# Side-Chain Replacements in a Minibinder Against a GIY-YIG Endonuclease

The target was a predicted GIY-YIG superfamily endonuclease from Gammaproteobacteria, possibly a single domain of the full protein.

Target sequence: MLSPWFVYMVRTRQDTLYTGVTTDVDRRFSEHCQGGSKSARYLRGKAPLTLAWHQVVASKQQAMQLEYRVKRLPRRTKDKLVLGLLHLGDLFPEINLDSQVLEMGKSVE

Starting minibinder, 73 residues: QKKPITVKEDKEEGHIEIDMPGKDYVSMDYDPEKDRWYVELFFVDEGDITFWVPAKYFPKFKEKLIKALEESQ

The predicted pose of the binder on its target:
């Protein structure tokens, strides 16, 4: 309802993929690129960075769940997401349902 | 006696997954193009770390990592 949430991946100079969540992908990516205290500790000193992938999601709760699930994906599967050969709905079919209905029906932890 | 970690290995896909109590995990994936393994360590309270291990070092790395995780339970 308020701010959108995103799950995203950043590619490092070492060809690793960092997964995070944010309400503002451009701001967060810029913070990572500057390499200071606002950058994730893992990403410091690993420039150049590339914003490899991002996806708007329905809520903060969904973003946090998807962050965990995306992190665990095999690297070749993450590569397919980055290349557009797979989508989150292919991997996690339950997120293709109406997110507002799902959130209202699952708002118990 | 119950084994405290779960190790799943798909040798055909070159994928190893280690689950620990809670949500801590390790994932390792082989890249045949560059002959190296993508390793991800995730500890719920500490964060995640990813890096590549060249294939020539991987067998000993895997052995030592799994043993350390088993012995830490």
């Amino acid at each position: 309802m308020l701010s959108p949430w995103f799950v995203y991946m950043v590619r490092t100079r070492q060809d690793t993929l960092y997964t995070g969540v944010t309400t503002d992908v451009d701001r967060r990516f810029s913070e990572h690129c500057q390499g200071g205290s606002k950058s994730a500790r893992y990403l410091r000193g690993k420039a150049p960075l590339t914003l490899a992938w991002h996806q708007v999601v329905a809520s903060k709760q969904q973003a946090m769940q998807l962050e965990y699930r995306v992190k665990r994906l095999p690297r070749r599967t993450k590569d397919k997401l980055v290349l557009g050969l797979l989508h989150l709905g292919d991997l996690f079919p339950e997120i293709n349902l109406d997110s507002q209905v799902l959130e209202m029906g699952k708002s118990v932890e | 006696q119950k084994k405290p970690i779960t190790v799943k290995e798909d040798k055909e896909e070159g994928h190893i997954e280690i689950d620990m109590p809670g949500k801590d995990y390790v994932s390792m994936d082989y890249d045949p193009e560059k002959d190296r393994w993508y390793v991800e360590l995730f500890f719920v309270d500490e964060g995640d770390i990813t890096f590549w291990v060249p294939a020539k070092y991987f067998p000993k790395f895997k052995e030592k990592l799994i043993k350390a995780l088993e012995e830490s339970q």

The site was rich in positive charge. The target's helices supplied K71, R72, R75, R76 and K78, along with the aromatic Y42 and Y68, and P74 lay in a loop among them. Nearby, the target's Q14 led into a strand carrying the acidic D15, then T16 and L17. The binder met this surface mainly with its strands 2 to 5.

Every verdict on binding below comes from a computed rating of a modelled interface, so neither structures nor outcomes were measured. Each variant was made from the best design so far, the incumbent, and compared with it.

## 1. D29I

With D29I, in the binder's strand 3, predicted affinity decreased. The aspartate had rested against the target's P74 and hydrogen-bonded to the backbone of R75. An isoleucine side chain cannot make that bond, a plausible cause, although the variant could not be placed reliably on the target. The starting design remained the incumbent.

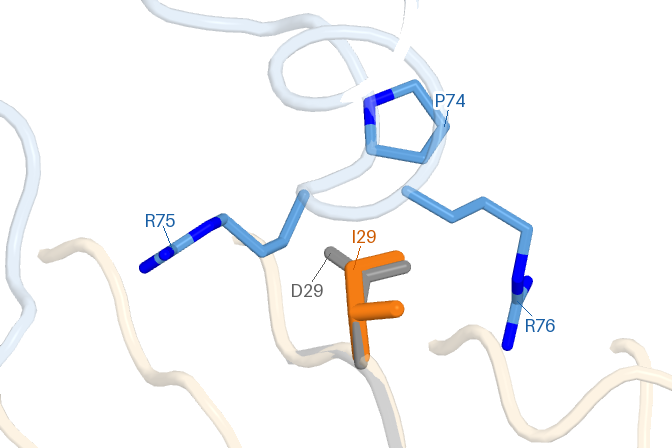
D29I laid onto the earlier pose, with the old side chain in gray, the new one in orange and the target's P74, R75 and R76 in blue. In every panel, a dashed line is a polar contact in that particular model; a bond that most other predictions lack is treated as absent in the text.

## 2. R36H

The strand 4 variant R36H was predicted to bind worse and was dropped. Arginine had formed a salt bridge with the target's D15. Histidine is shorter and mostly uncharged at neutral pH, so it probably could not sustain that pairing. Its own contacts were uncertain.

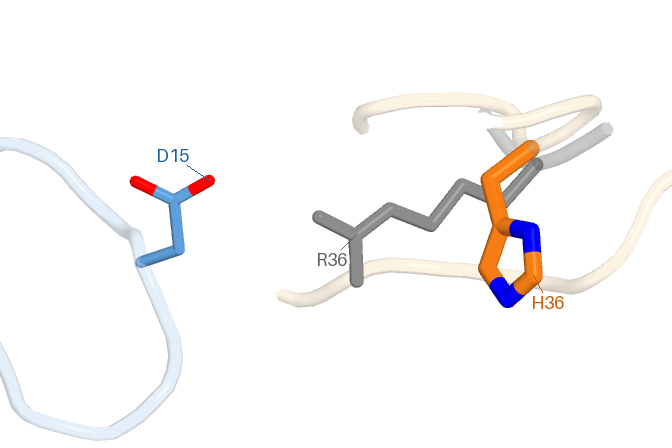
R36H beside the target's D15.

## 3. R36P

At the same position, R36P was inferior to the incumbent by the score. Proline offers the target's D15 no charge, and it tends to disturb strands because it lacks a backbone amide hydrogen. Without a dependable model of the complex, these explanations could not be separated.

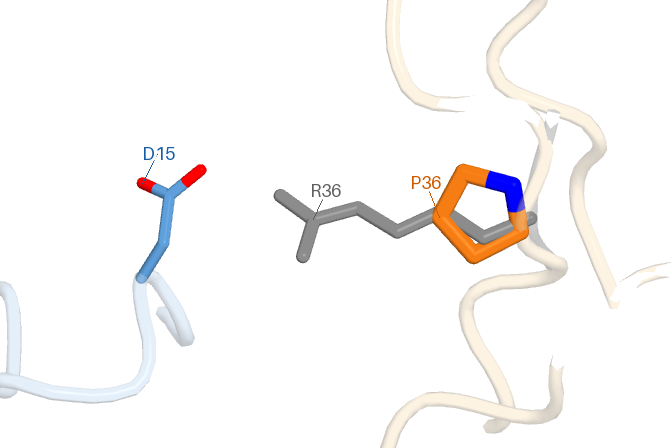
R36P laid onto the earlier pose, near the target's D15.

## 4. R36Y

Predicted affinity was lower with R36Y, so the binder kept its arginine. Tyrosine is long and can donate a hydrogen bond, but it is neutral. No trustworthy pose emerged, yet histidine, proline and tyrosine together suggested that the target's D15 favored a positively charged partner.

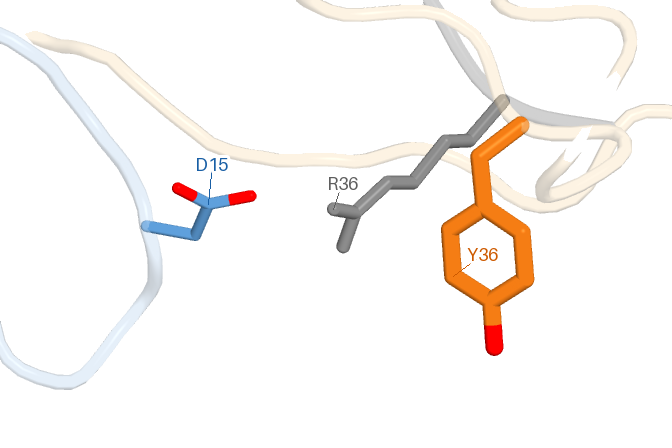
R36Y shown with the target's D15.

## 5. W52L

The replacement W52L, in strand 5, decreased predicted affinity and was not kept. Tryptophan had hydrogen-bonded to the target's backbone at Q14 and D15 while lying against R75. Leucine is also hydrophobic but has neither the broad ring nor its NH donor, which may explain the result; the variant's placement was unresolved.

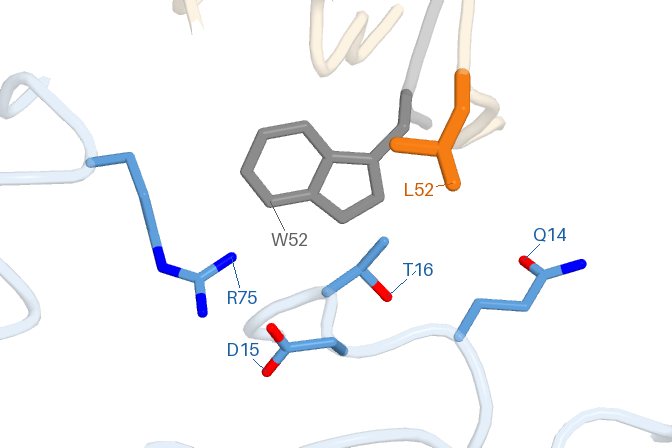
W52L among the target's Q14, D15, T16 and R75.

## 6. T50A

The strand 5 variant T50A was predicted to bind better and became the incumbent. Alanine gave up threonine's side-chain hydrogen bond to the target's Y42, but kept the backbone bond to that residue and the packing against T16. The hydroxyl was evidently dispensable.

Elsewhere, the binder's I49 came to rest on Y42, and its D29 switched from the backbone of the target's R75 to that of R76. The binder's E17 lost its salt bridge to the target's R72, and its Y25 left the target's Y68. The smaller side chain may have let the sheet settle more favorably, though these mixed changes gave no single explanation.

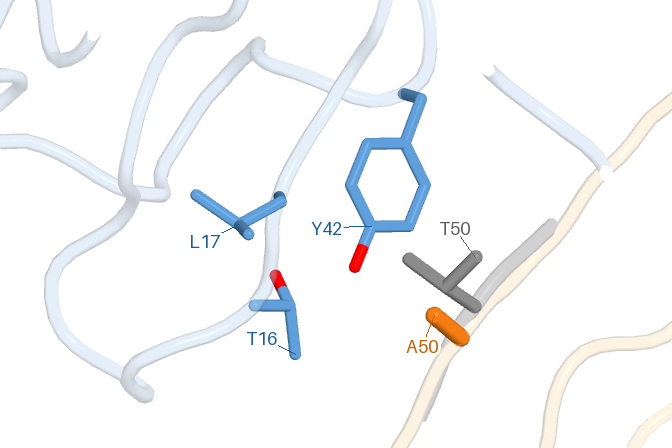
T50A with the target's T16, L17 and Y42.

## 7. E40Y

Against the new incumbent, E40Y in strand 4 was inferior by the score. Glutamate had formed a salt bridge with the target's K78, whereas tyrosine leaned on K71. The binder's Y25 gained a hydrogen bond to the backbone of the target's R72, and its D29 shifted back to R75. The new contacts apparently did not repay the lost charge pair, and E40 stayed.

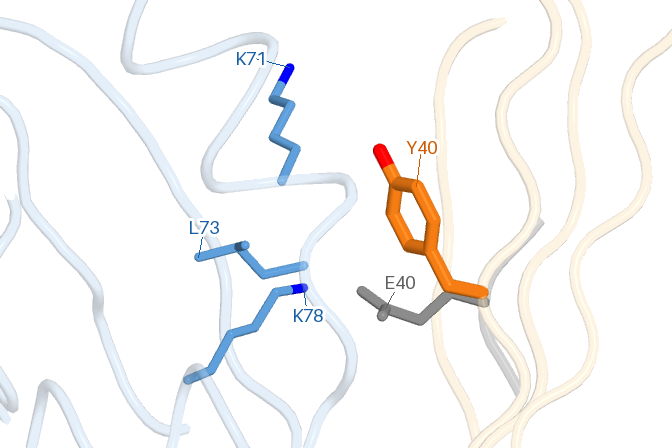
E40Y near the target's K71, L73 and K78.

## 8. R36N and Y38E

Made together in strand 4, R36N and Y38E decreased predicted affinity sharply, and both were discarded. R36 had paired with the target's D15, while Y38 had packed against the target's T16 and R75 and hydrogen-bonded to the backbone of L17. The variant, which had no credible pose, lost both a positive charge and a ring, and may have brought an acid near D15. Neither replacement could be blamed alone.

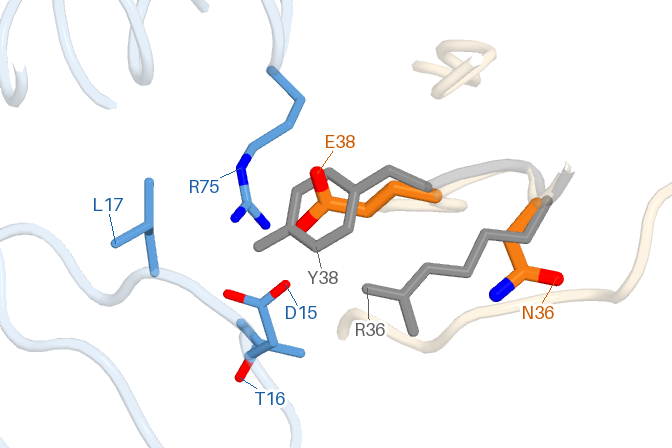
R36N and Y38E laid onto the earlier pose, with the target's D15, T16, L17 and R75.

## 9. W52Q

The W52Q variant was predicted to bind far worse than the incumbent. Glutamine can donate hydrogen bonds, as tryptophan had to the target's Q14 and D15 backbone, but it has no large flat face to lay against R75. Although its position was uncertain, the comparison with leucine suggested that neither polarity nor hydrophobicity alone could stand in for the indole.

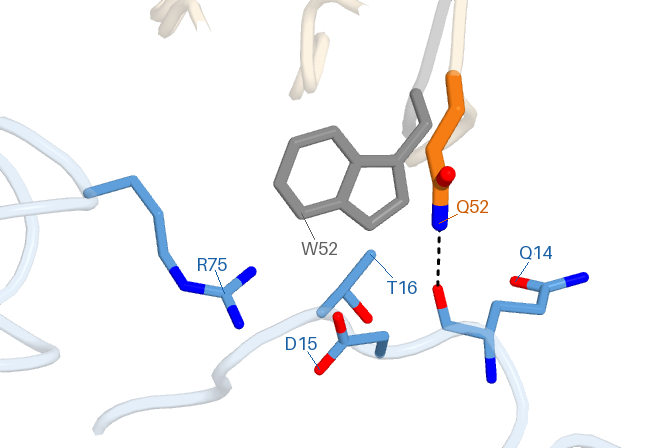
W52Q beside the target's Q14, D15, T16 and R75.

## 10. D29Q

Predicted affinity was much lower with D29Q, and the aspartate was retained. In the incumbent, D29 touched the target's P74 and R75 and engaged R76 through both a salt bridge and a hydrogen bond to its backbone. Glutamine, like isoleucine earlier, yielded no reliable complex. A short, negative side chain seemed to suit this basic stretch.

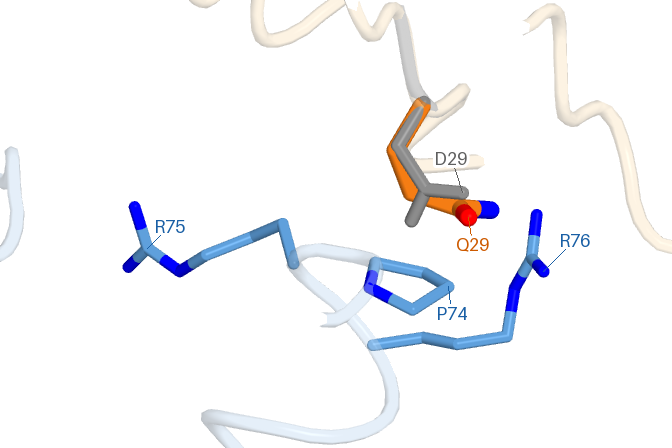
D29Q laid onto the earlier pose, against the target's P74, R75 and R76.

## 11. F42E and D48A

Combining F42E in strand 4 with D48A in strand 5 left predicted affinity about the same, so the incumbent stood. Before, the binder's F42 had packed against the target's K71 while D48 supplied the salt bridge. Afterwards the binder's E42 did both jobs, and its A48 touched the target's Y42. The binder's K23 also gained contact with the target's Y68. K71 thus seemed to accept an acidic partner from either strand, though neither replacement was tested alone.

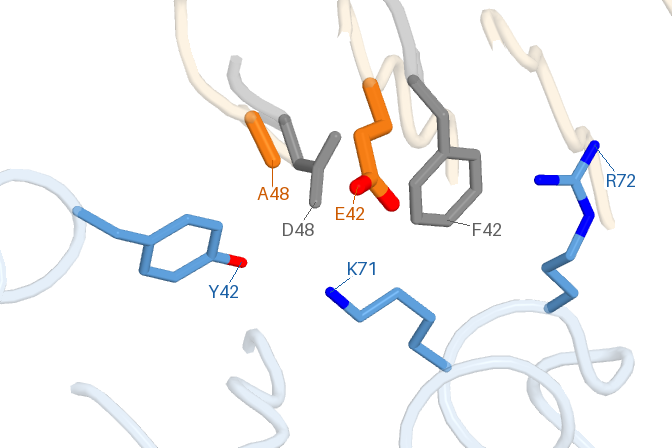
F42E and D48A with the target's Y42, K71 and R72.

## 12. Y38H

By the score, Y38H was far inferior, and tyrosine was kept. Histidine is aromatic and polar but shorter, so it probably could not reach the backbone of the target's L17 while packing against T16 and R75. No secure pose was available to check this. Position 38 was nevertheless sensitive even with the binder's R36 intact.

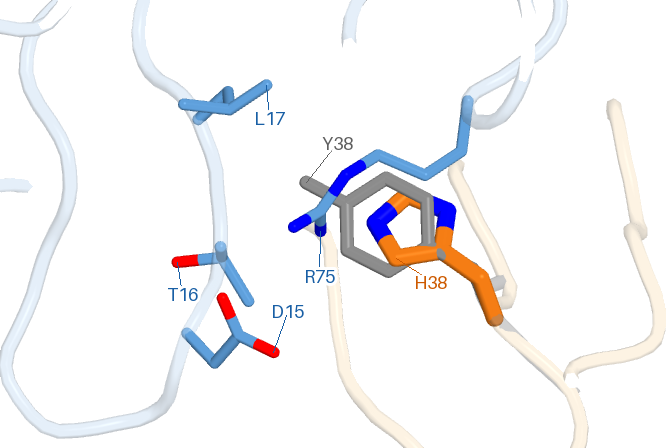
Y38H among the target's D15, T16, L17 and R75.

## 13. I49E

With I49E in strand 5, predicted affinity increased greatly, and the replacement joined T50A in the incumbent. Isoleucine had rested on the target's Y42; glutamate instead formed a salt bridge with K46, in a target loop. The binder's A50 lost its backbone bond to Y42, and its D29 exchanged its links to the target's R76 for a bond to the R75 backbone. Engaging another lysine appeared to outweigh those losses.

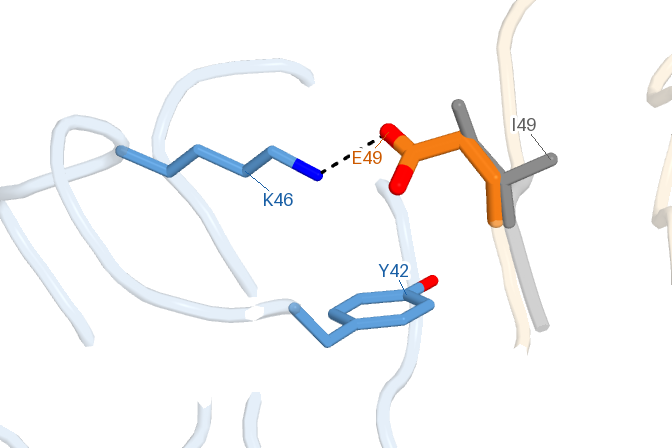
I49E near the target's Y42 and K46.

## 14. Y25Q

The strand 3 replacement Y25Q was superior by the score and was carried forward. Tyrosine had packed against the target's R72, which glutamine only grazed. The contacts did not explain the gain, though a smaller, flexible polar group may be easier to accommodate beside an arginine.

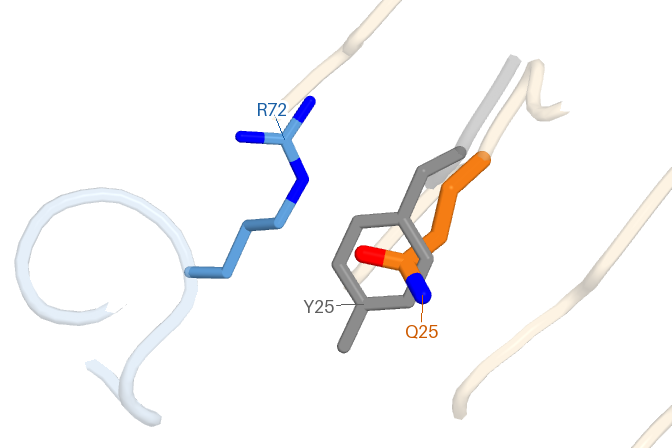
Y25Q beside the target's R72.

## 15. H15R and E49D

Predicted affinity was higher with H15R in strand 2 and E49D in strand 5, and both entered the incumbent. Arginine preserved histidine's packing against the target's P74 and added a hydrogen bond to the backbone of R72. Aspartate maintained the salt bridge with the target's K46 despite its shorter reach, while a backbone hydrogen bond from the binder's E46 to the target's R41 disappeared. The arginine's new bond was a possible contributor, but the credit could not be divided.

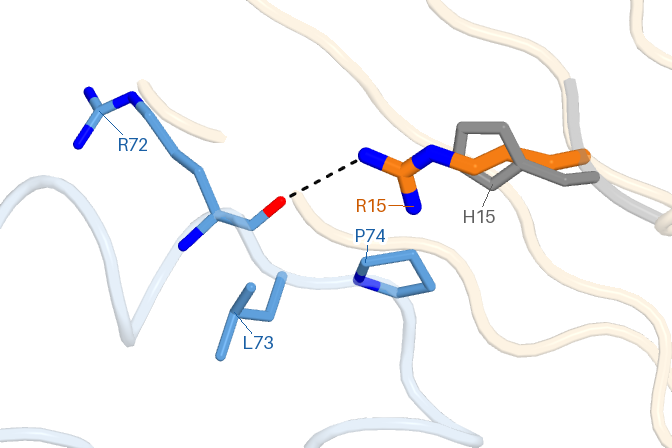
H15R with the target's R72, L73 and P74.

## 16. W52T

The W52T variant was predicted to bind worse, leaving the incumbent in place. Threonine merely brushed the target's Q14, losing tryptophan's bonds to the target backbone and its packing against R75. The binder's Y38 also let go of the target's T16 and L17 and bonded to D15 instead. The large ring may therefore have helped position its neighbor as well as making contacts of its own.

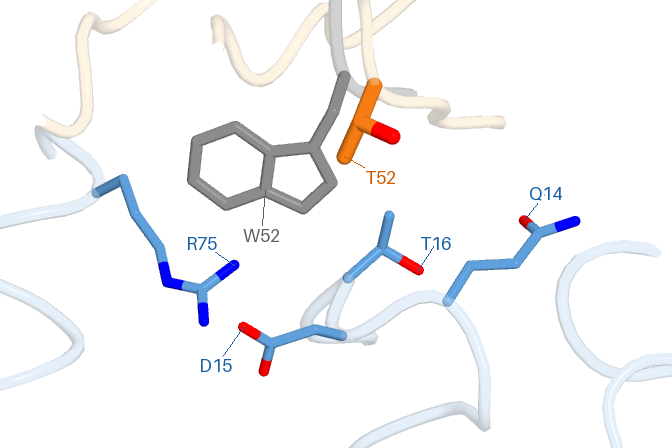
W52T near the target's Q14, D15, T16 and R75.

## The resulting design and the target's preferences

The best design carried H15R, Y25Q, I49D and T50A. It was predicted to bind far better than the start, with a confidently modelled interface.

Final sequence: QKKPITVKEDKEEGRIEIDMPGKDQVSMDYDPEKDRWYVELFFVDEGDDAFWVPAKYFPKFKEKLIKALEESQ

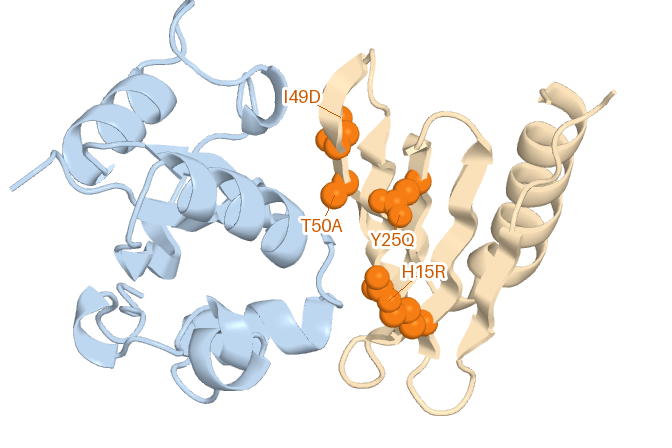
The whole final complex, with the target in pale blue, the binder in pale orange and the side chains that differ from the start as orange spheres.

The predictions favored acidic side chains facing the target's basic ones: the binder's E13, E40, D48 and D49 paired with R76, K78, K71 and K46, respectively. Either acid at position 49 reached K46, and the partner for K71 could move to binder position 42 with little change. Where the target offered an acid, D15, they favored arginine at binder position 36.

They also favored precise contact with the target's backbone. The binder's Y38 and W52 combined aromatic packing against R75 with hydrogen bonds to the stretch from Q14 to L17, while its short D29 and long R15 bonded to the backbone on either side of P74. Smaller residues were preferred at binder position 50, where alanine sat against T16, and at 25, where glutamine hydrogen-bonded to R72 in the final model.

The changes to avoid, according to these predictions, were removing the charge from the binder's D29, R36 or E40, and trading its Y38 or W52 for smaller side chains.